A minibinder for the Thermococcus ACT domain regulator of amino acid metabolism

The target was an ACT domain-containing regulator of amino acid metabolism from Thermococcus.

Target sequence: MILIDEYFRHYPARKKVAEFLLRHGIEIRNGSMLLDGVELPITEVARATGVTRKVVYLTVETIENTTALRLLFERLRPELRIEDLAPAMNWEVLELRLAESDGRAVPAVLDVLLRDGNRPISVRFRNLPGEAPYLSIVVERPISGEAISDIEGIGGIERMLIKTPEKVKTKLVCTFCEVKYCPRRLSGGVEIAD

Starting binder sequence: GNDFEALVEISKEDYETKSAEELAKDLQDTINAAVGENDKVTIVPIKKVGNVLVMEYTDADGKTTLLKIIAGYKATIKKKGDKIEQEPTR

Modelled complex:
Amino acid sequence: MILIDEYFRHYPARKKVAEFLLRHGIEIRNGSMLLDGVELPITEVARATGVTRKVVYLTVETIENTTALRLLFERLRPELRIEDLAPAMNWEVLELRLAESDGRAVPAVLDVLLRDGNRPISVRFRNLPGEAPYLSIVVERPISGEAISDIEGIGGIERMLIKTPEKVKTKLVCTFCEVKYCPRRLSGGVEIAD
Amino acid sequence: GNDFEALVEISKEDYETKSAEELAKDLQDTINAAVGENDKVTIVPIKKVGNVLVMEYTDADGKTTLLKIIAGYKATIKKKGDKIEQEPTR
């Protein structure tokens, strides 16, 4: 992010901390790092980012003492990464690196998936200044070969990454089969020991 | 099965001239050369559609994944825990 680069260009270790806080939606308020109101210890943030506790402290201090950074970081909130749930839910993920453009590839990709009868679960588009445009789509059903072929033909796609969950072939015993619509039966299941 | 990484390629020429069965066998052999004896995989073709070969990949533990390989591209296939990642490149 350009703002982080401007203030932390000469402090690569502090930059790692600031990017960690931004990426995870960790708010800074009154000298504290907060994950949706839960205070994070400096020691744990230092461990997670691979820096010293002093570096974490100085990063927080810099952010609070710099009006542009303070106003940004006091607005941060965490968000569920749906892409990380996909293997457990039997969802497929399509990640695309796009050429810098007006974003016309985004609706074109979605149109292919919808016409193929798929159900988008999550669509994440990031087109931040100074970063390559990025599109991540989580879909309920496997993307068909026809849809992949059509998507490949869309202009403006530089890289494609397809993340496909593995299914267990054996029938699973599901401890949640008391309900009519068992998520594990619908999503291909995770094997559970009795 | 264990995590692995393999580079595979189906040229446009091979896609047009080889059967889906031959292509699946070639990919199976490529991946199995990259994995240990206890991690061998099975690949069964499903169909060709457009420039895409659709196949079923089964690992040593019986877990299955649907692979969609684009002809004319090199693809890095990675097993990471409970998922398969595929990154086509030219």
């Amino acid at each position: 992010m350009i703002l982080i680069d401007e203030y932390f260009r000469h402090y690569p270790a502090r930059k790692k901390v600031a990017e960690f806080l931004l990426r995870h939606g960790i708010e800074i308020r009154n000298g504290s790092m907060l994950l949706d109101g839960v205070e994070l210890p400096i020691t744990e943030v230092a461990r997670a980012t691979g820096v010293t506790r002093k570096v974490v402290y100085l990063t927080v201090e810099t952010i609070e003492n710099t009006t542009a950074l303070r106003l940004l970081f006091e607005r941060l909130r965490p968000e569920l990464r749906i892409e990380d749930l996909a293997p457990a839910m039997n969802w497929e993920v399509l990640e695309l690196r796009l050429a810098e453009s007006d974003g016309r590839a985004v609706p074109a990709v979605l149109d292919v998936l919808l016409r193929d009868g798929n159900r988008p679960i999550s669509v994440r588009f990031r087109n931040l200044p100074g970063e390559a445009p990025y599109l991540s789509i989580v879909v309920e059903r496997p993307i068909s070969g026809e849809a992949i072929s059509d998507i490949e033909g869309i202009g403006g796609i530089e890289r494609m990454l397809i993340k496909t969950p593995e299914k267990v072939k054996t029938k699973l015993v599901c401890t949640f089969c008391e309900v009519k619509y068992c998520p594990r039966r619908l999503s291909g299941g995770v094997e559970i020991a009795d | 099965g264990n995590d692995f990484e393999a580079l595979v390629e189906i040229s446009k020429e091979d896609y047009e001239t080889k059967s889906a069965e031959e292509l699946a066998k070639d990919l199976q052999d490529t991946i199995n050369a990259a994995v240990g004896e206890n991690d061998k995989v099975t690949i069964v073709p499903i169909k060709k559609v457009g420039n895409v070969l659709v196949m079923e990949y089964t690992d040593a533990d019986g877990k299955t994944t649907l692979l969609k390989i684009i002809a004319g591209y090199k693809a890095t296939i990675k097993k990471k825990g409970d998922k398969i990642e595929q990154e086509p490149t030219r």

All structures and binding outcomes described here came from computation, and none was measured.

1. The first variant changed Y to K at position 73, in a binder loop, and came out far behind the starting design in the prediction. The tyrosine had rested against the target's E152 and hydrogen-bonded to it. Lysine can pair with glutamate in principle, but this variant could not be placed reliably on the target. A positive charge was apparently no substitute for the ring and its hydroxyl, and the starting design remained the running best.

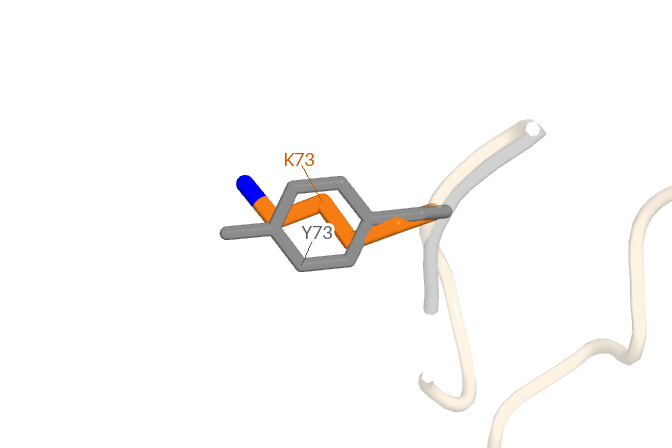
Y to K at position 73, with the old binder laid onto the new pose, the old side chain gray and the new one orange; target residues, blue in close-ups, are too distant to be drawn here. In every panel, a dashed line is a polar contact in that particular model; the description keeps to bonds found in a majority of the models.

2. With V to I at position 49, in the binder's second strand, the modelled interface deteriorated sharply. Valine had sat against G145 and E146 in a target helix, whereas the variant had no dependable placement. Glycine lets a neighbour come very close to the backbone, so there may have been no room for isoleucine's extra carbon.

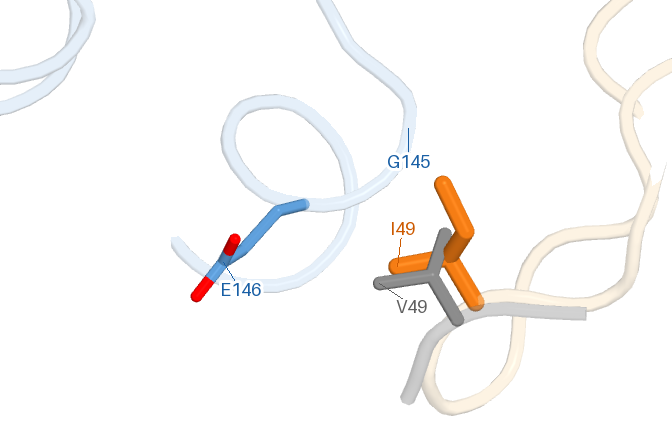
V to I at position 49, with the target's G145 and E146.

3. Substituting V to N at position 49 scored far below the running best. The binding arrangement was again uncertain, leaving no new contacts to interpret. Asparagine is near valine in size but polar. Together with the isoleucine result, this suggested that the target's G145 and E146 suited a side chain both small and nonpolar.

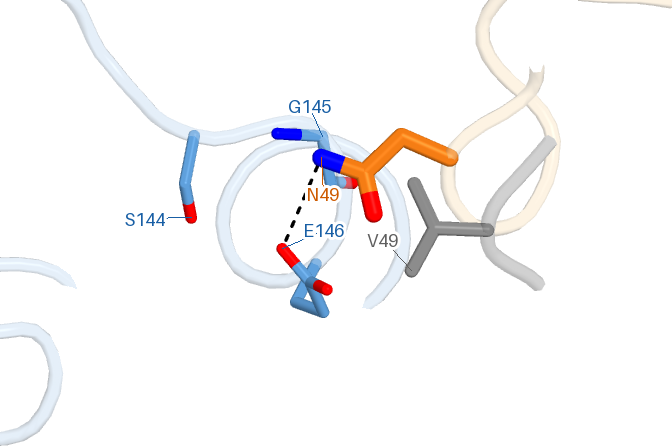
V to N at position 49, with the target's S144, G145 and E146.

4. Changing Q to M at position 86, in the binder's sixth strand, came out behind in the prediction. Both residues made a backbone hydrogen bond with the target's I162, but methionine lacked glutamine's packing against it. A more hydrophobic side chain thus did not ensure a closer fit to a hydrophobic neighbour.

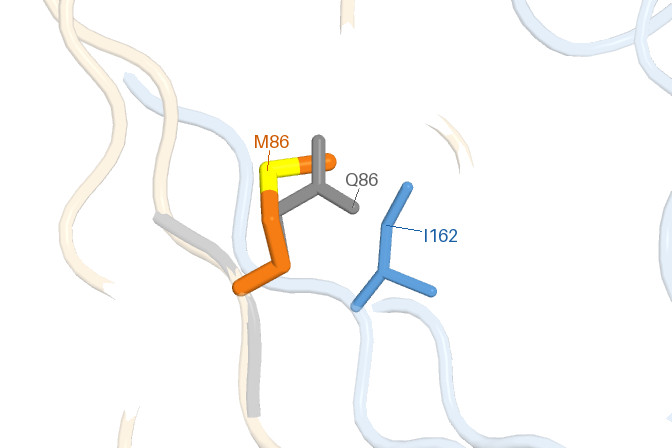
Q to M at position 86, beside the target's I162.

5. The variant with Y to R at position 73 scored below the running best, which was still the starting design. Its position on the target was too uncertain to show whether anything replaced tyrosine's hydrogen bond and packing with the target's E152. The setback was smaller than with lysine, but both results pointed to a preference for tyrosine over a flexible, positive side chain.

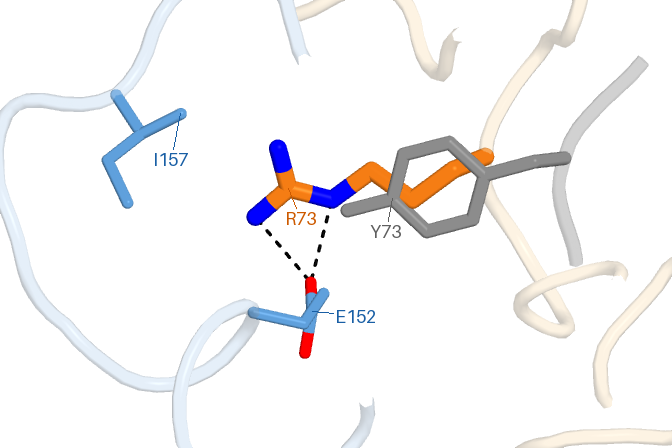
Y to R at position 73, with the target's E152 and I157.

6. With P to Y at position 88, in the binder's sixth strand, the modelled interface improved greatly. Proline had only leaned against the target's M160, while tyrosine formed a backbone hydrogen bond with it. Proline lacks an amide hydrogen, so the benefit plausibly came from extending the pairing between binder and target strands, perhaps more than from the aromatic ring. The binder's I70 also reached M160, and its R90 gained hydrogen bonds to the target backbone at E152 and I157. The binder's K83 was no longer near the target's similarly charged K163, and its I84 lost contact with the target's E166. This variant became the running best.

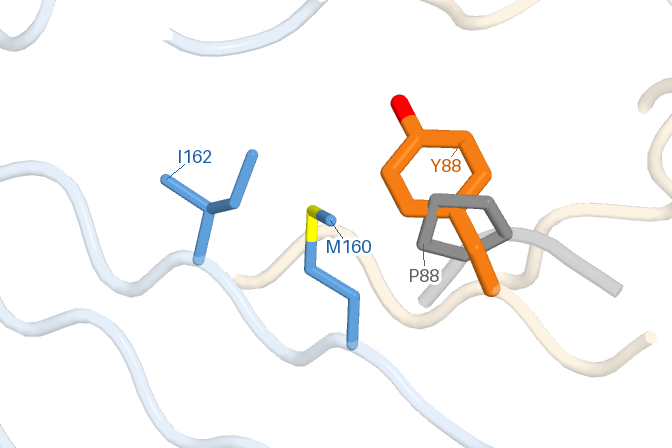
P to Y at position 88, with the target's M160 and I162.

7. Adding T to F at position 65, in the binder's fourth strand, came out ahead in the prediction. Threonine had touched the target's T164, whereas phenylalanine lay against P165 and E166, where its ring probably covered more nonpolar surface. The binder's L67 took up the contact with T164, and its E56 formed a salt bridge with the target's K167. The target's E166 lost both an unfavorable neighbour, the binder's D59, and a salt bridge to the binder's K79. The binder's D82 left the target's P87, and its K83 was again near the target's K163. The new running best carried both F65 and Y88.

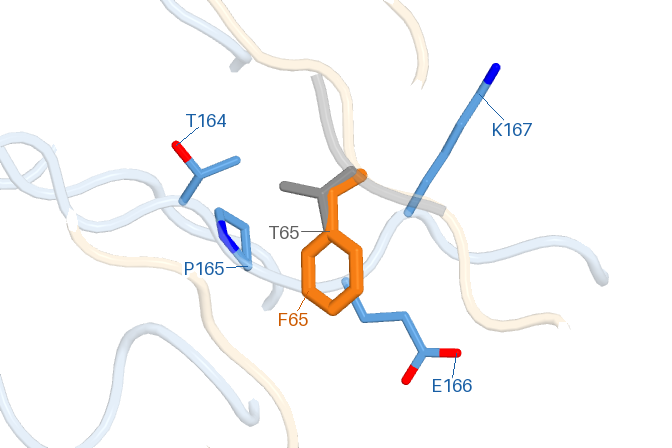
T to F at position 65, with the target's T164, P165, E166 and K167.

8. The substitution of K to N at position 63, in the binder's fourth strand, scored about level with the running best. Asparagine kept lysine's contact with the target's E166 and added a hydrogen bond to K169. That bond may only have replaced one with water, and the substitution was not carried forward.

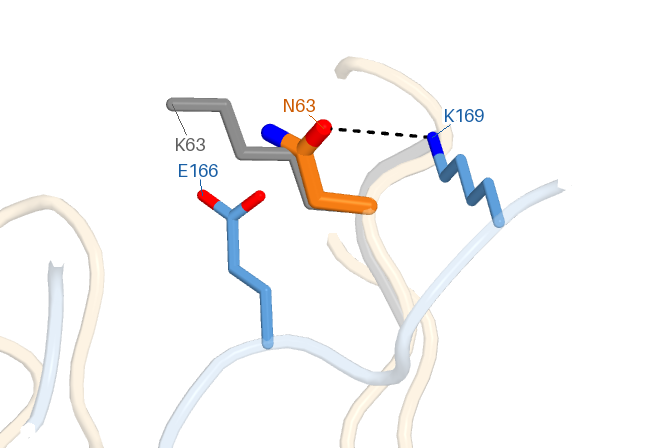
K to N at position 63, with the target's E166 and K169.

9. Changing E to D at position 56, in the binder's third strand, left the modelled interface about as good as before. The shorter acid still formed the salt bridge with the target's K167, and the binder's T64 gained packing against that lysine. The charge pair seemed to tolerate either length, and the binder kept E56.

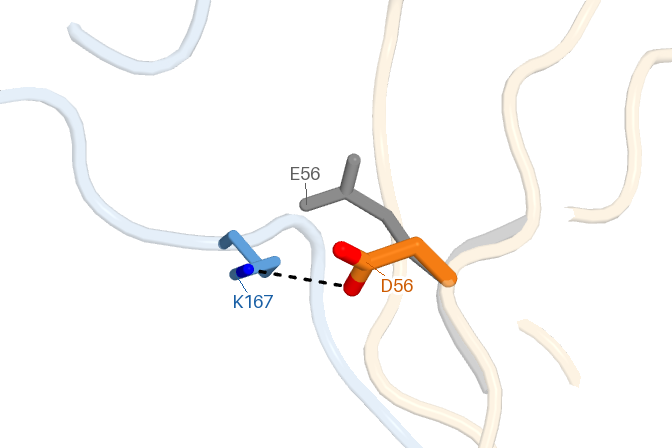
E to D at position 56, beside the target's K167.

10. The variant with K to I at position 83, in the binder's sixth strand, came out roughly even in the prediction. Lysine had touched the target's P87 while sitting near its positively charged K163. Isoleucine removed that repulsion and nestled against P87, K163 and P165, but the binder's D82 came near the target's E166, another pairing of like charges. These effects may have offset each other, and the variant was set aside.

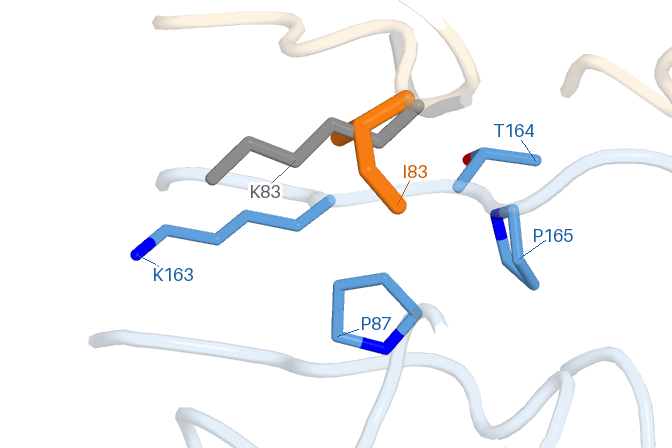
K to I at position 83, with the target's P87, K163, T164 and P165.

11. Substituting A to S at position 60 made no appreciable difference to the prediction. Neither residue in this binder loop had a lasting contact with the target, so the added hydroxyl presumably had no partner there. Alanine stayed.

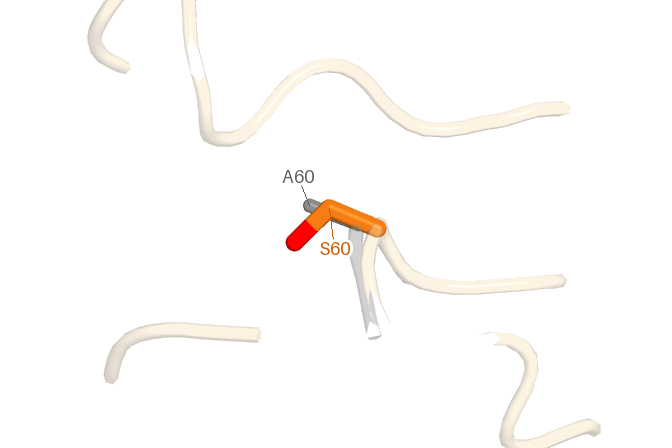
A to S at position 60, with no target residue near enough to be drawn.

12. With K to S at position 63, the modelled interface deteriorated. Serine retained the contact with the target's E166 and added a hydrogen bond to it, while the binder's I84 replaced its L67 against the target's T164. Because asparagine had been tolerated here, loss of the positive charge alone was an unlikely cause. The shifted packing may have mattered, but the contacts gave no clear explanation.

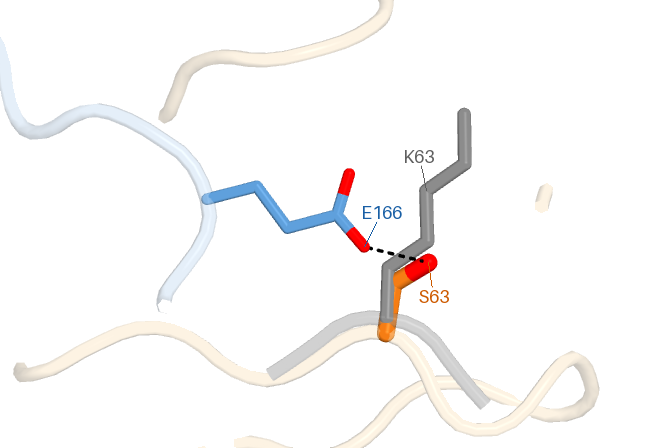
K to S at position 63, beside the target's E166.

13. Changing Q to I at position 86 scored below the running best. The backbone hydrogen bond with the target's I162 persisted, and the binder's Y88 gained packing against M160 and I162. However, the binder's L67 left the target's T164, and its R90 lost a backbone hydrogen bond with the target's E158. As with methionine, a hydrophobic replacement may have subtly altered how this strand sat.

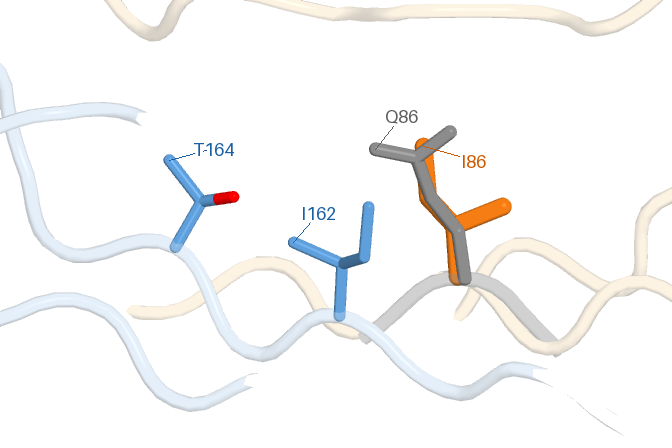
Q to I at position 86, with the target's I162 and T164.

14. The substitution of N to R at position 51, in a binder loop, came out behind in the prediction. Asparagine had hydrogen-bonded to the target's S149 and E152, with a backbone bond to S149 as well, whereas arginine only grazed S149. The binder's L66 and L67 also lost their respective contacts with the target's P142 and T164. Arginine was probably too long to reproduce these close-range bonds to the helix.

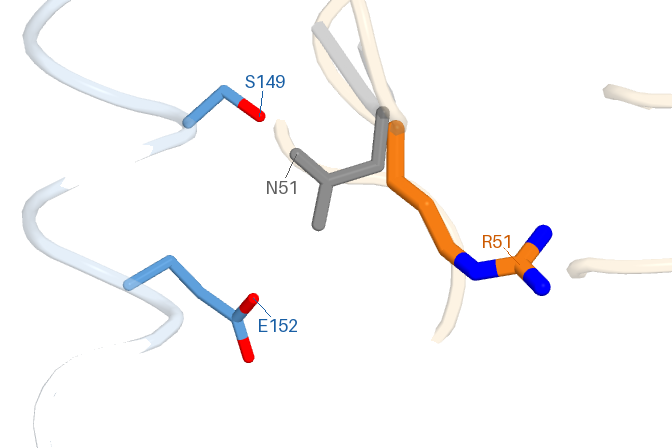
N to R at position 51, with the target's S149 and E152.

15. The variant with L to V at position 66, in the binder's fourth strand, scored on a par with the running best. Leucine had contacted the target's P142, and the smaller valine met K167 instead. The exchange appeared to be an even one, and leucine was retained.

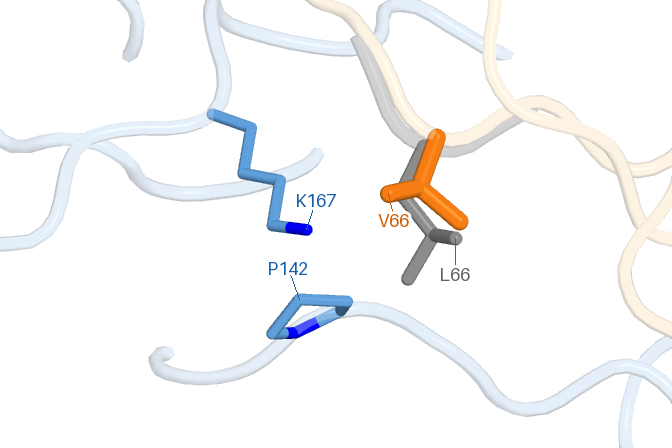
L to V at position 66, with the target's P142 and K167.

16. With I to M at position 70, also in the fourth strand, the modelled interface held steady. Methionine covered the same target residues, I148, E152 and M160, although the binder's N51 lost its hydrogen bond to E152. This largely nonpolar patch seemed to accept either a branched or a flexible hydrophobic side chain. The substitution was not kept.

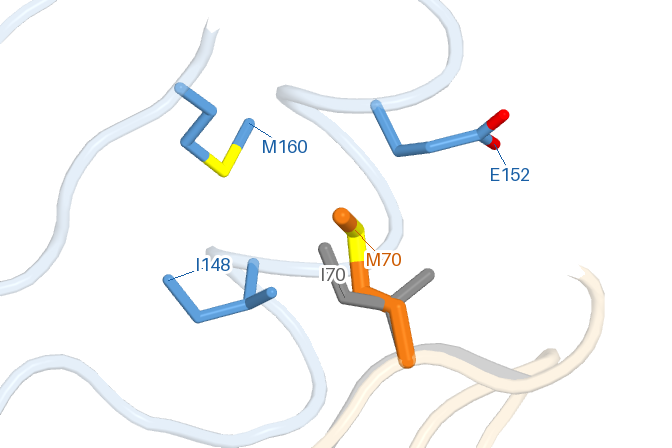
I to M at position 70, with the target's I148, E152 and M160.

17. Changing K to Q at position 83 came out about level in the prediction and was not adopted. Glutamine lay against the target's P87 and K163 without lysine's like charge. Since isoleucine had brought no gain either, that repulsion probably cost little.

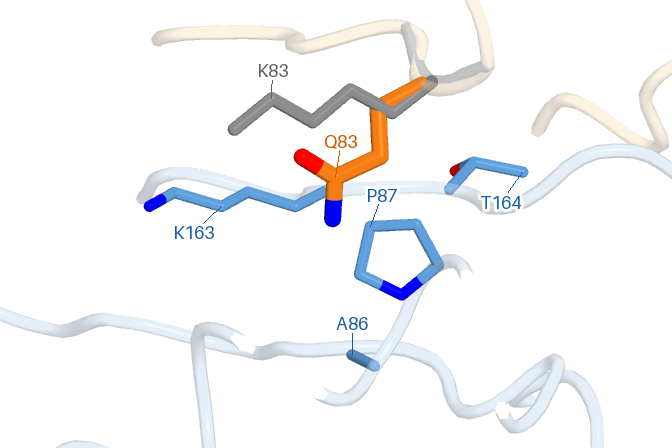
K to Q at position 83, with the target's A86, P87, K163 and T164.

The best design overall was variant 7, which combined P to Y at position 88 with T to F at position 65. It came out far ahead of the starting design in the prediction, and its interface was modelled with confidence.

Final binder sequence: GNDFEALVEISKEDYETKSAEELAKDLQDTINAAVGENDKVTIVPIKKVGNVLVMEYTDADGKTFLLKIIAGYKATIKKKGDKIEQEYTR

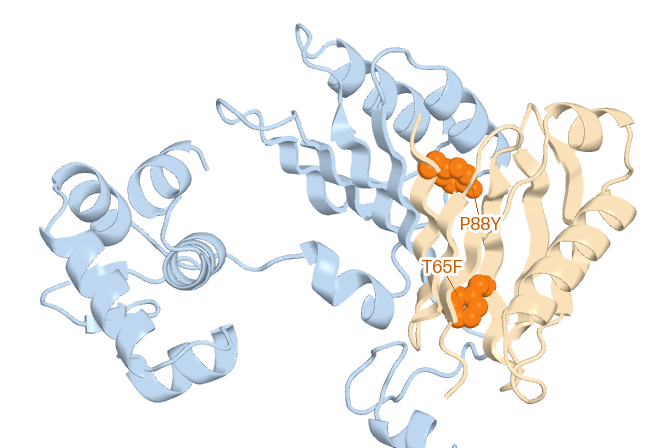
The whole final complex, with the target pale blue, the binder pale orange and the side chains that differ from the start as orange spheres.

The predictions favored a binder that paired its backbone with the target's strand and the loop after it. Binder positions 82, 84, 86, 88 and 90 bonded to the target's E166, T164, I162, M160 and E158 respectively, and position 64 to K167. Along this edge they favored tyrosine over proline at 88, probably for its available backbone amide, and glutamine over methionine or isoleucine at 86. Nearby, phenylalanine at 65 suited the target's P165 and E166.

Against the target helix, the predictions favored a small nonpolar valine at binder position 49, a short hydrogen-bonding asparagine at 51, a hydrophobic isoleucine or methionine at 70 and tyrosine at 73. Salt bridges from the binder's K47, K68, E87 and R90 to the target's E146, E92, R159 and E152 also featured, though no variant tested them. Binder positions 56, 60, 66 and 83 tolerated the substitutions tried, and 63 accepted asparagine but fared worse with serine. The choices to avoid most, according to the predictions, were proline at 88, a larger or polar residue at 49, and long positive side chains at 73 or 51, despite the target's acidic E152 nearby.